An arginine on one of the target's helices sits in the middle of this site, with both contacting helices of the starting binder gathered around its long, positively charged side chain. The target is recombination endonuclease VII from Actinomycetes, possibly just one domain of it, and the binder is a 63-residue miniprotein. Every structure and outcome here is computed, and none has been measured.

Target sequence: MSGRRRCKDCPADARSPRPAPHPGPRCASHHRLEKQRRRTAAHERRVRDTYGLAPGDYDKLLRFQGGRCAICTRGKGISKRLAVDHDHACCPGPTSCGKCVRGLVCGRCNSVLAHARDAIEFFDRATAYLINPPARRLKGTT

Starting binder: MDKILRQLNDAEEEYEDDDPEHYKTLVKFAKEVRRMMKNGYSPEAVLKVEYKVVSYLDKIEMQ

Predicted starting complex, target first:
């Protein structure tokens, strides 16, 4: 019978070192902290490798945007990650050189930009439509 | 391709205990990437895999 593993990150003062539950070397509290630390590091690596952002650039953008989606301002990047948006005229694929990053947007706004194919003219036409829709214009031509 | 596989392996570690369905999908993508690296691939196949993997990773991070 081997002894139970104890959390490697708990203090060793022996008053109450918590067990390290399967499958890891840490108690539940320290396991969560280590996973969060690893998640943050993995996110930094991913935005660097995919979008060309330097260390801390994602967080600088997020702070500059007030912690919210750059377009709708409803998306929160504190509890949920925002998508890194870039100019597809510069980098046509799913990755960017880093210099063409435009900002951080929620998934819904990212989809809106993709649907419009980044065309400013689409948004101009949509604005005109909402201001003076055909159904109202038709009623006005009695 | 090495960067995509590393991103997949990082995500596998994150989701292994937290979300079995995301974990299964990530393992499947990692196997596909490893197969392509072993057998060879075209630039078009790389773009398709990059789009699929990047889109999925962005999606699960935004949950």
């Amino acid at each position: 019978m081997s002894g139970r593993r104890r959390c490697k990150d708990c203090p060793a003062d022996a008053r109450s070192p918590r067990p390290a539950p399967h499958p890891g070397p840490r108690c539940a509290s320290h396991h969560r902290l280590e996973k969060q630390r690893r998640r943050t590091a993995a996110h930094e690596r991913r935005v660097r490798d995919t979008y060309g952002l330097a260390p801390g650039d994602y967080d600088k953008l997020l702070r500059f945007q007030g912690g919210r989606c750059a377009i709708c301002t409803r998306g929160k990047g504190i509890s949920k990650r925002l998508a890194v948006d870039h100019d597809h005229a510069c980098c046509p694929g799913p990755t960017s050189c880093g210099k063409c990053v435009r900002g951080l947007v929620c998934g819904r706004c990212n989809s809106v930009l993709a649907h419009a194919r980044d065309a400013i003219e689409f948004f101009d036409r949509a604005t005109a439509y909402l201001i003076n829709p055909p159904a109202r214009r038709l009623k006005g031509t009695t | 391709m090495d960067k995509i596989l590393r991103q997949l392996n990082d995500a596998e570690e994150e989701y292994e205990d937290d979300d079995p369905e995301h974990y299964k999908t990530l393992v499947k993508f990692a196997k596909e990437v490893r197969r392509m690296m072993k057998n060879g691939y075209s630039p078009e196949a790389v773009l398709k895999v990059e789009y699929k993997v990047v889109s999925y990773l962005d999606k699960i991070e935004m949950q």

That arginine is the target's R46. Binder helix 1 runs beside it, while helix 3 reaches from it to the loops around target R81 and P94. Each mutant is compared with the parent sequence, meaning the best design so far. Mutated positions always belong to the binder.

## Mutant 1

What follows from D to S at position 17 and L to T at position 57? D17, in a loop, only grazes target P23 and H31, while L57 on helix 3 rests against target R46.

Prediction: The mutant ranks worse and cannot be placed confidently on the target. Threonine may offer too little nonpolar surface to the arginine's carbon chain, though either mutation could be responsible.

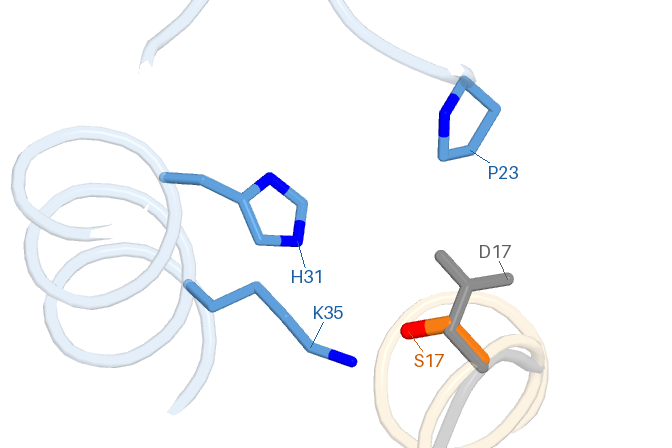
D to S at position 17, overlaid on the parent pose near target P23, H31 and K35, with the old side chain gray, the new one orange and target residues blue. Dashes in these pictures mark polar contacts in a single prediction; the text counts only contacts that most of the models share.

## Mutant 2

How does the binder respond to K to E at position 3 and Y to M at position 51? K3 lies against target D49. The binder's Y51 covers target G93 and P94 and hydrogen-bonds to the backbone of P92.

Prediction: The pair is tolerated, ranking about level with the parent, which is retained. The binder docks differently, however, with E3 against target S29, H30 and L33, and M51 against P21. The tie therefore says little about how these side chains suit the original site.

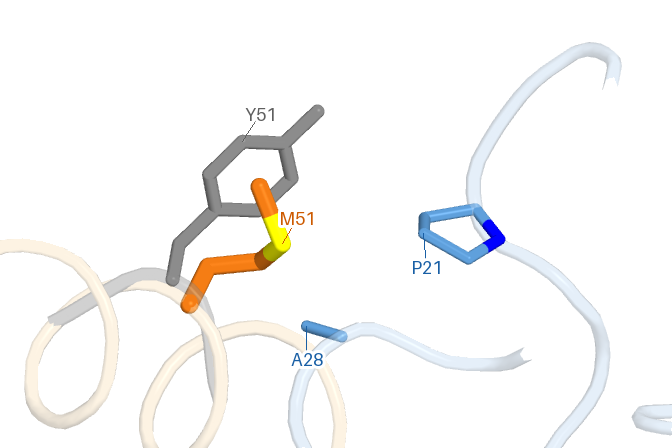
Y to M at position 51 near target P21 and A28, with the parent overlaid on the mutant's pose.

## Mutant 3

What does M to T at position 62 do? M62, at the end of helix 3, touches target A83 and G107.

Prediction: This is a better predicted binder and becomes the parent sequence. T62 touches the same two residues. Binder R6 now leans on target R45, and binder E61 stops packing against target R81. A compact side chain may fit this spot more easily than flexible methionine, although the contacts give no clear explanation.

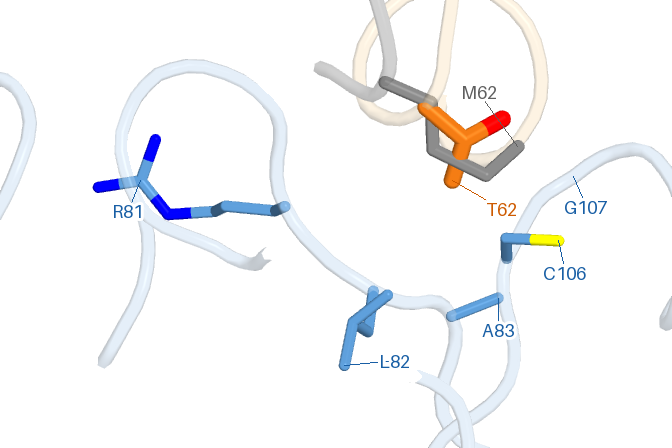
M to T at position 62 beside target R81, L82, A83, C106 and G107.

## Mutant 4

What comes of K to R at position 3, V to D at position 54 and Q to Y at position 63? K3 meets target D49, V54 sits against target T50 and P94, and the terminal Q63 has a backbone hydrogen bond with target K80.

Prediction: The result is a large predicted loss, with no reliable docking. Placing a carboxylate against threonine and proline could be costly, but this mutant cannot separate the three changes.

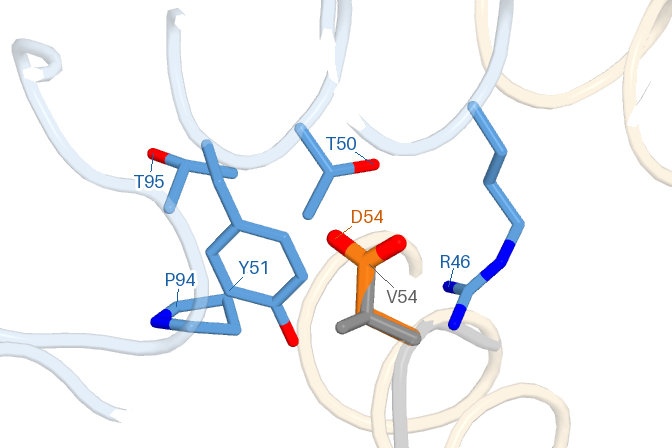
V to D at position 54, overlaid on the parent pose among target R46, T50, Y51, P94 and T95.

## Mutant 5

What is the effect of E to K at position 50? E50, on helix 3, only brushes target P94 and T95.

Prediction: The ranking is essentially unchanged, and the parent stays. K50 just skims P94, and binder L47 picks up a contact with that proline. Position 50 probably lies too far toward the rim for its charge to matter much.

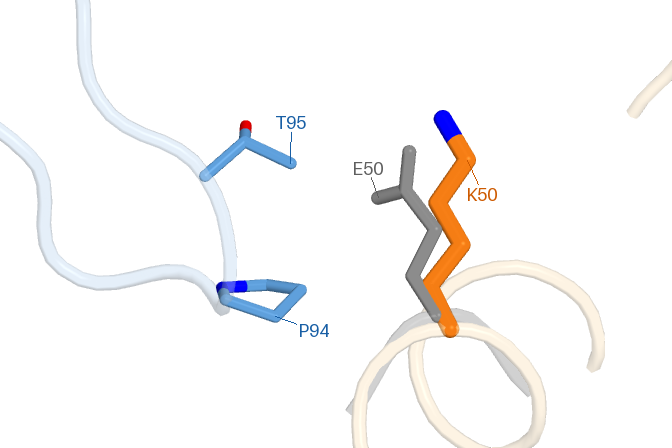
E to K at position 50 near target P94 and T95.

## Mutant 6

How does a mutant fare with E to T at position 14, L to D at position 57 and D to W at position 58? E14 forms a salt bridge with target R39 and a backbone hydrogen bond with K35. L57 lies on target R46, while D58 pairs with that arginine's charge and hydrogen-bonds to the target's Y51.

Prediction: Together they are predicted to be severely damaging, and no dependable pose emerges. Two acids that paired with arginines are gone, along with a nonpolar contact, and bulky tryptophan may crowd the site. Any of these could contribute.

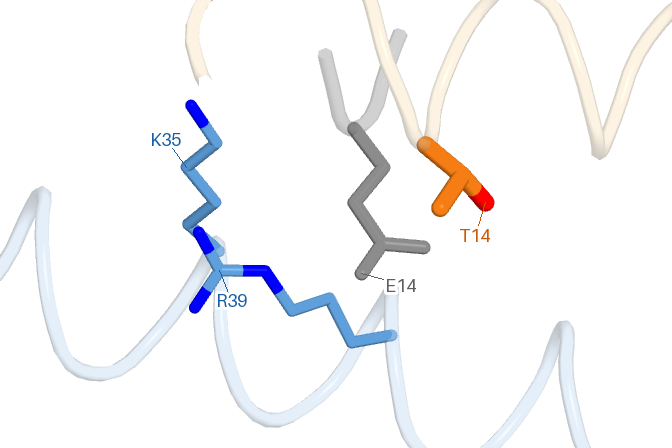
E to T at position 14, overlaid on the parent pose beside target K35 and R39.

## Mutant 7

What happens with E to H at position 61? E61 makes a salt bridge with target R46, and its backbone hydrogen-bonds to the backbone of target R81.

Prediction: The mutation is predicted to destabilize the complex, leaving the binder's placement uncertain. Histidine has no negative charge to offer R46, so losing the salt bridge is the likely cause.

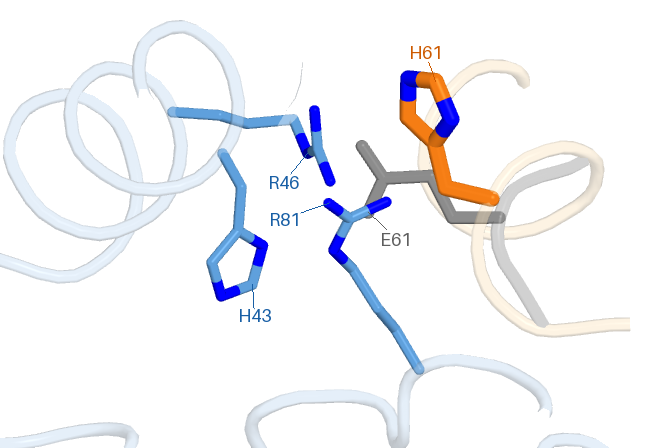
E to H at position 61 among target H43, R46 and R81.

## Mutant 8

Where do D to A at position 10 and Y to E at position 51 lead? D10 touches target A42 and forms a salt bridge with R45. The binder's Y51 rests on target P94.

Prediction: This is a much poorer predicted binder, without a trustworthy pose. Glutamate is a weak substitute for an aromatic ring lying on proline, which may explain the result, but a salt bridge is removed at the same time.

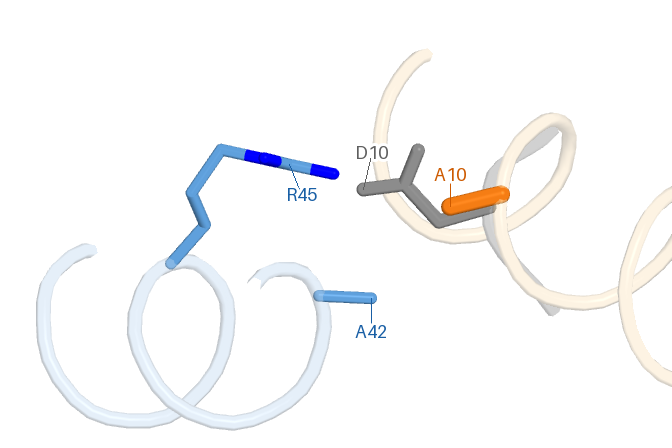
D to A at position 10 beside target A42 and R45.

## Mutant 9

What does K to R at position 3 do alone? K3, near the start of helix 1, lies against target D49.

Prediction: It ranks far worse, and the binder finds no convincing position. The charge is conserved, so the broader guanidinium group may fit badly, but the contacts do not explain so large an effect. This mutation could have been enough to cause the predicted loss in mutant 4, which leaves the other two changes there unjudged.

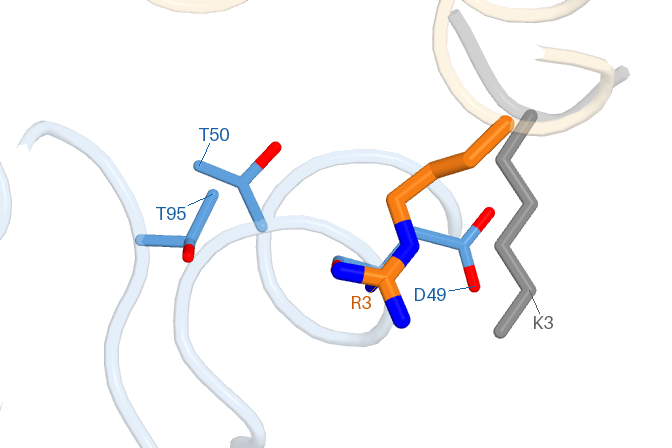
K to R at position 3, overlaid on the parent pose near target D49, T50 and T95.

## Mutant 10

How does L to Y at position 57 play out? The leucine presses against target R46.

Prediction: The swap brings a predicted loss, and the docking becomes doubtful. Aromatic rings often stack well on arginine, but tyrosine may be too long and rigid for the space beside this one.

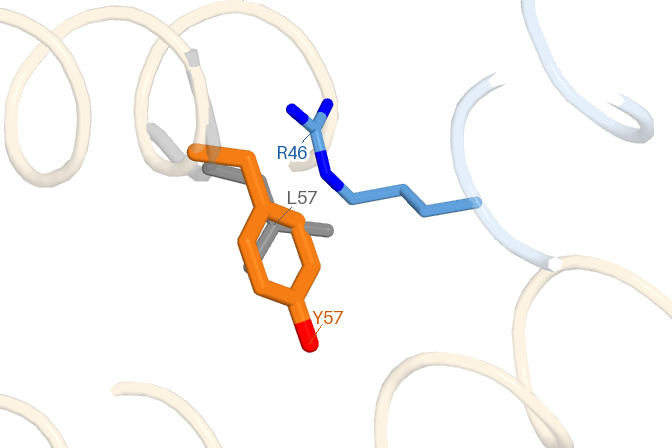
L to Y at position 57 next to target R46.

## Mutant 11

What results from Q to I at position 7, D to V at position 18 and K to R at position 38? Q7 touches target R46 and hydrogen-bonds to T50. D18 forms salt bridges with target K35 and R39. Binder K38, on helix 2, has no lasting contact with the target.

Prediction: The three give a large predicted gain and are all carried into the new parent sequence. I7 lies across target R46, D49 and T50, V18 rests on R39, and binder R38 still makes no steady contact.

Nearby, binder K3 leaves target D49 to hydrogen-bond with T95, and binder D10 settles against R45 and R46. Binder R6 moves away from the like charge of R45. Nonpolar packing on the carbon portions of polar target residues may be worth more here than the polar bonds given up, though no single mutation can take the credit.

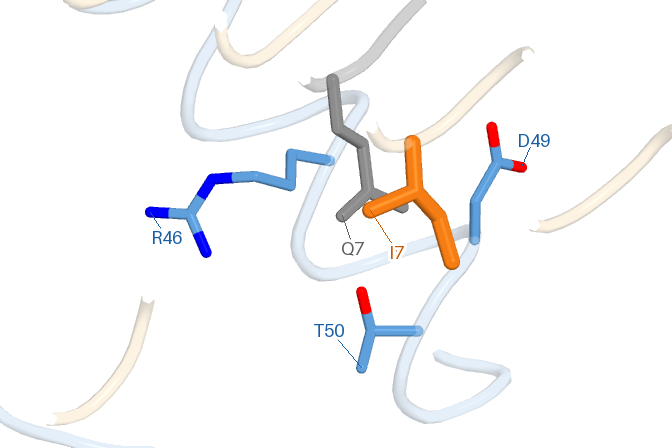
Q to I at position 7 beside target R46, D49 and T50.

## Mutant 12

What about D to A at position 10 with L to I at position 57? D10 now touches target R45 and R46 and forms a salt bridge with R45, but also sits near the negative D49. L57 still lies on R46.

Prediction: The pair is predicted to be advantageous, and both mutations enter the parent sequence. A10 and I57 each contact target R46, and binder R6 comes to rest on D49. Alanine may relieve repulsion from D49 while isoleucine preserves the nonpolar cover on R46. Their shares are unknown, but the result casts suspicion on the position 51 change in mutant 8, albeit in a different background.

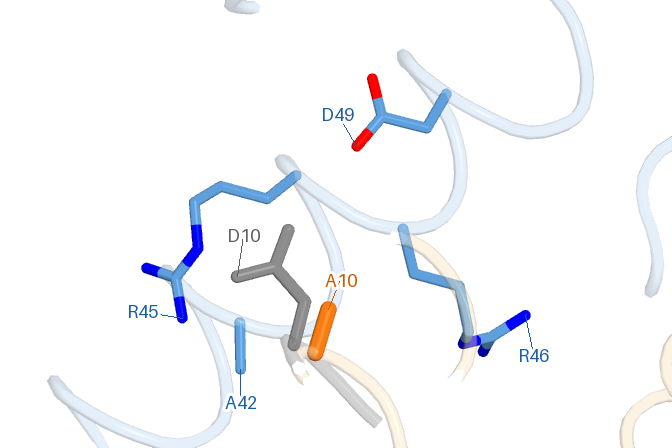
D to A at position 10 among target A42, R45, R46 and D49.

## Mutant 13

What changes with I to L at position 7? In the current parent, I7 contacts target D49 and T50.

Prediction: Leucine makes a poorer predicted binder and is not kept. It touches only T50, and binder R6 also loses its contact with D49. The two side chains are isomers, so isoleucine's branch close to the backbone probably suits this surface better.

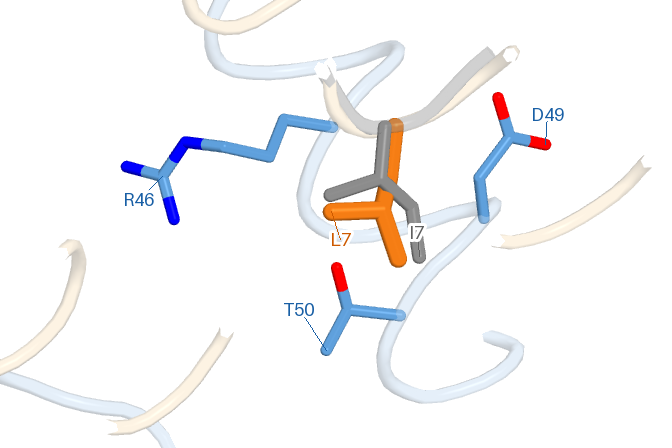
I to L at position 7 beside target R46, D49 and T50.

## Mutant 14

What is the outcome of Y to H at position 51, E to D at position 61 and T to I at position 62? The binder's Y51 covers target G93 and P94 and hydrogen-bonds to the P92 backbone. E61 pairs with target R46 and the R81 backbone, and T62 touches target A83 and G107.

Prediction: The combination is predicted to destabilize the complex strongly. H51 hardly reaches P94. D61 forms salt bridges with both R46 and R81 but loses the backbone bond, and I62 adds a contact with L82. Binder E14 and E50 gain contacts with target A42 and T95 respectively, while binder D17 stops packing on K35. The added contacts may fail to offset the lost grip on the proline loop and R81 backbone, though no mutation is isolated.

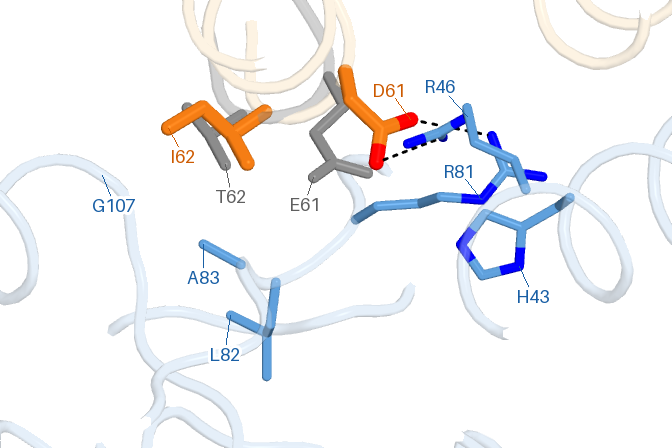
T to I at position 62 and E to D at position 61 among target H43, R46, R81, L82, A83 and G107.

## Mutant 15

How does the design take I to G at position 57? I57 sits against target R46.

Prediction: A steep predicted loss follows, with no credible pose. Glycine removes the side chain that covered the arginine and may also loosen helix 3.

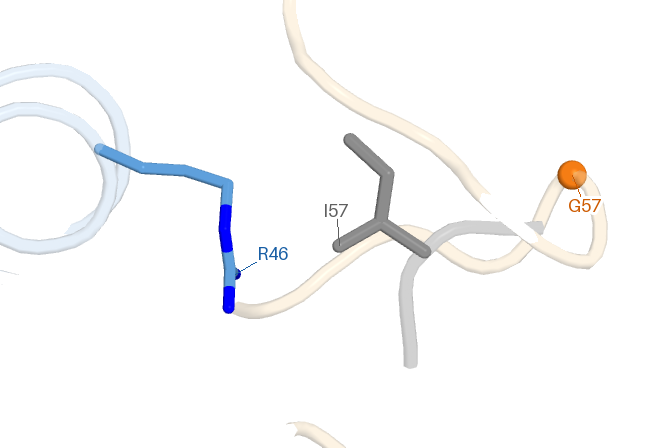
I to G at position 57, overlaid on the parent pose beside target R46.

## Mutant 16

What does I to D at position 57 bring? Again, the isoleucine being replaced packs against target R46.

Prediction: Aspartate is predicted to be highly damaging, and the binder cannot be docked with confidence. Although its charge complements arginine, binder D58 and E61 already supply acids nearby. Taken with the threonine, tyrosine and glycine results, this suggests that position 57 needs a medium-sized aliphatic side chain.

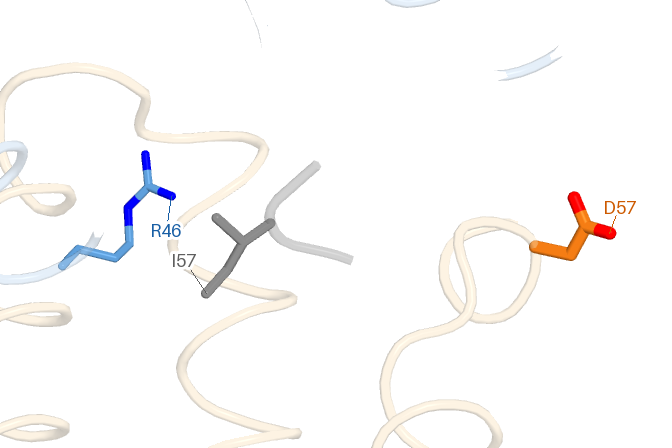
I to D at position 57, overlaid on the parent pose beside target R46.

## What the target asks of a binder

The best design is mutant 12, a far better predicted binder than the start, with a confidently modelled interface. It carries I7, A10, V18, R38, I57 and T62.

Final binder: MDKILRILNAAEEEYEDVDPEHYKTLVKFAKEVRRMMRNGYSPEAVLKVEYKVVSYIDKIETQ

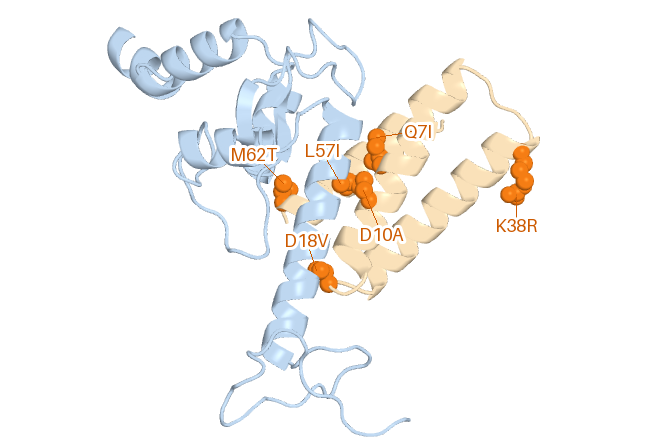
The whole final complex, with the target pale blue, the binder pale orange and side chains that differ from the start as orange spheres.

The predictions favor surrounding target R46 with both nonpolar packing and negative charge. Binder A10 and I57 provide the packing, and E14 and E61 the salt bridges. Position 57 does best with isoleucine or leucine, and position 61 prefers glutamate to histidine.

Along helix 1, the predictions favor isoleucine at position 7 against target D49 and T50, and lysine at position 3 by T95. In the final model, binder R6 pairs with target D49, E13 with R38 and R45, and D17 with K35, while V18 rests on R39.

Along helix 3, the favored design keeps tyrosine at position 51 and valine at 54 on target P94, and aspartate at 58 bonded to the target's Y51, though none of these was changed alone. Threonine outranks methionine at position 62, and position 50 accepts either glutamate or lysine.

The predictions argue against arginine at position 3, leucine at 7, and glycine, aspartate or tyrosine at 57. Above all, they discourage choosing by charge or similarity alone: an extra acid beside R46 ranks far worse, and even conservative swaps can bring a predicted loss.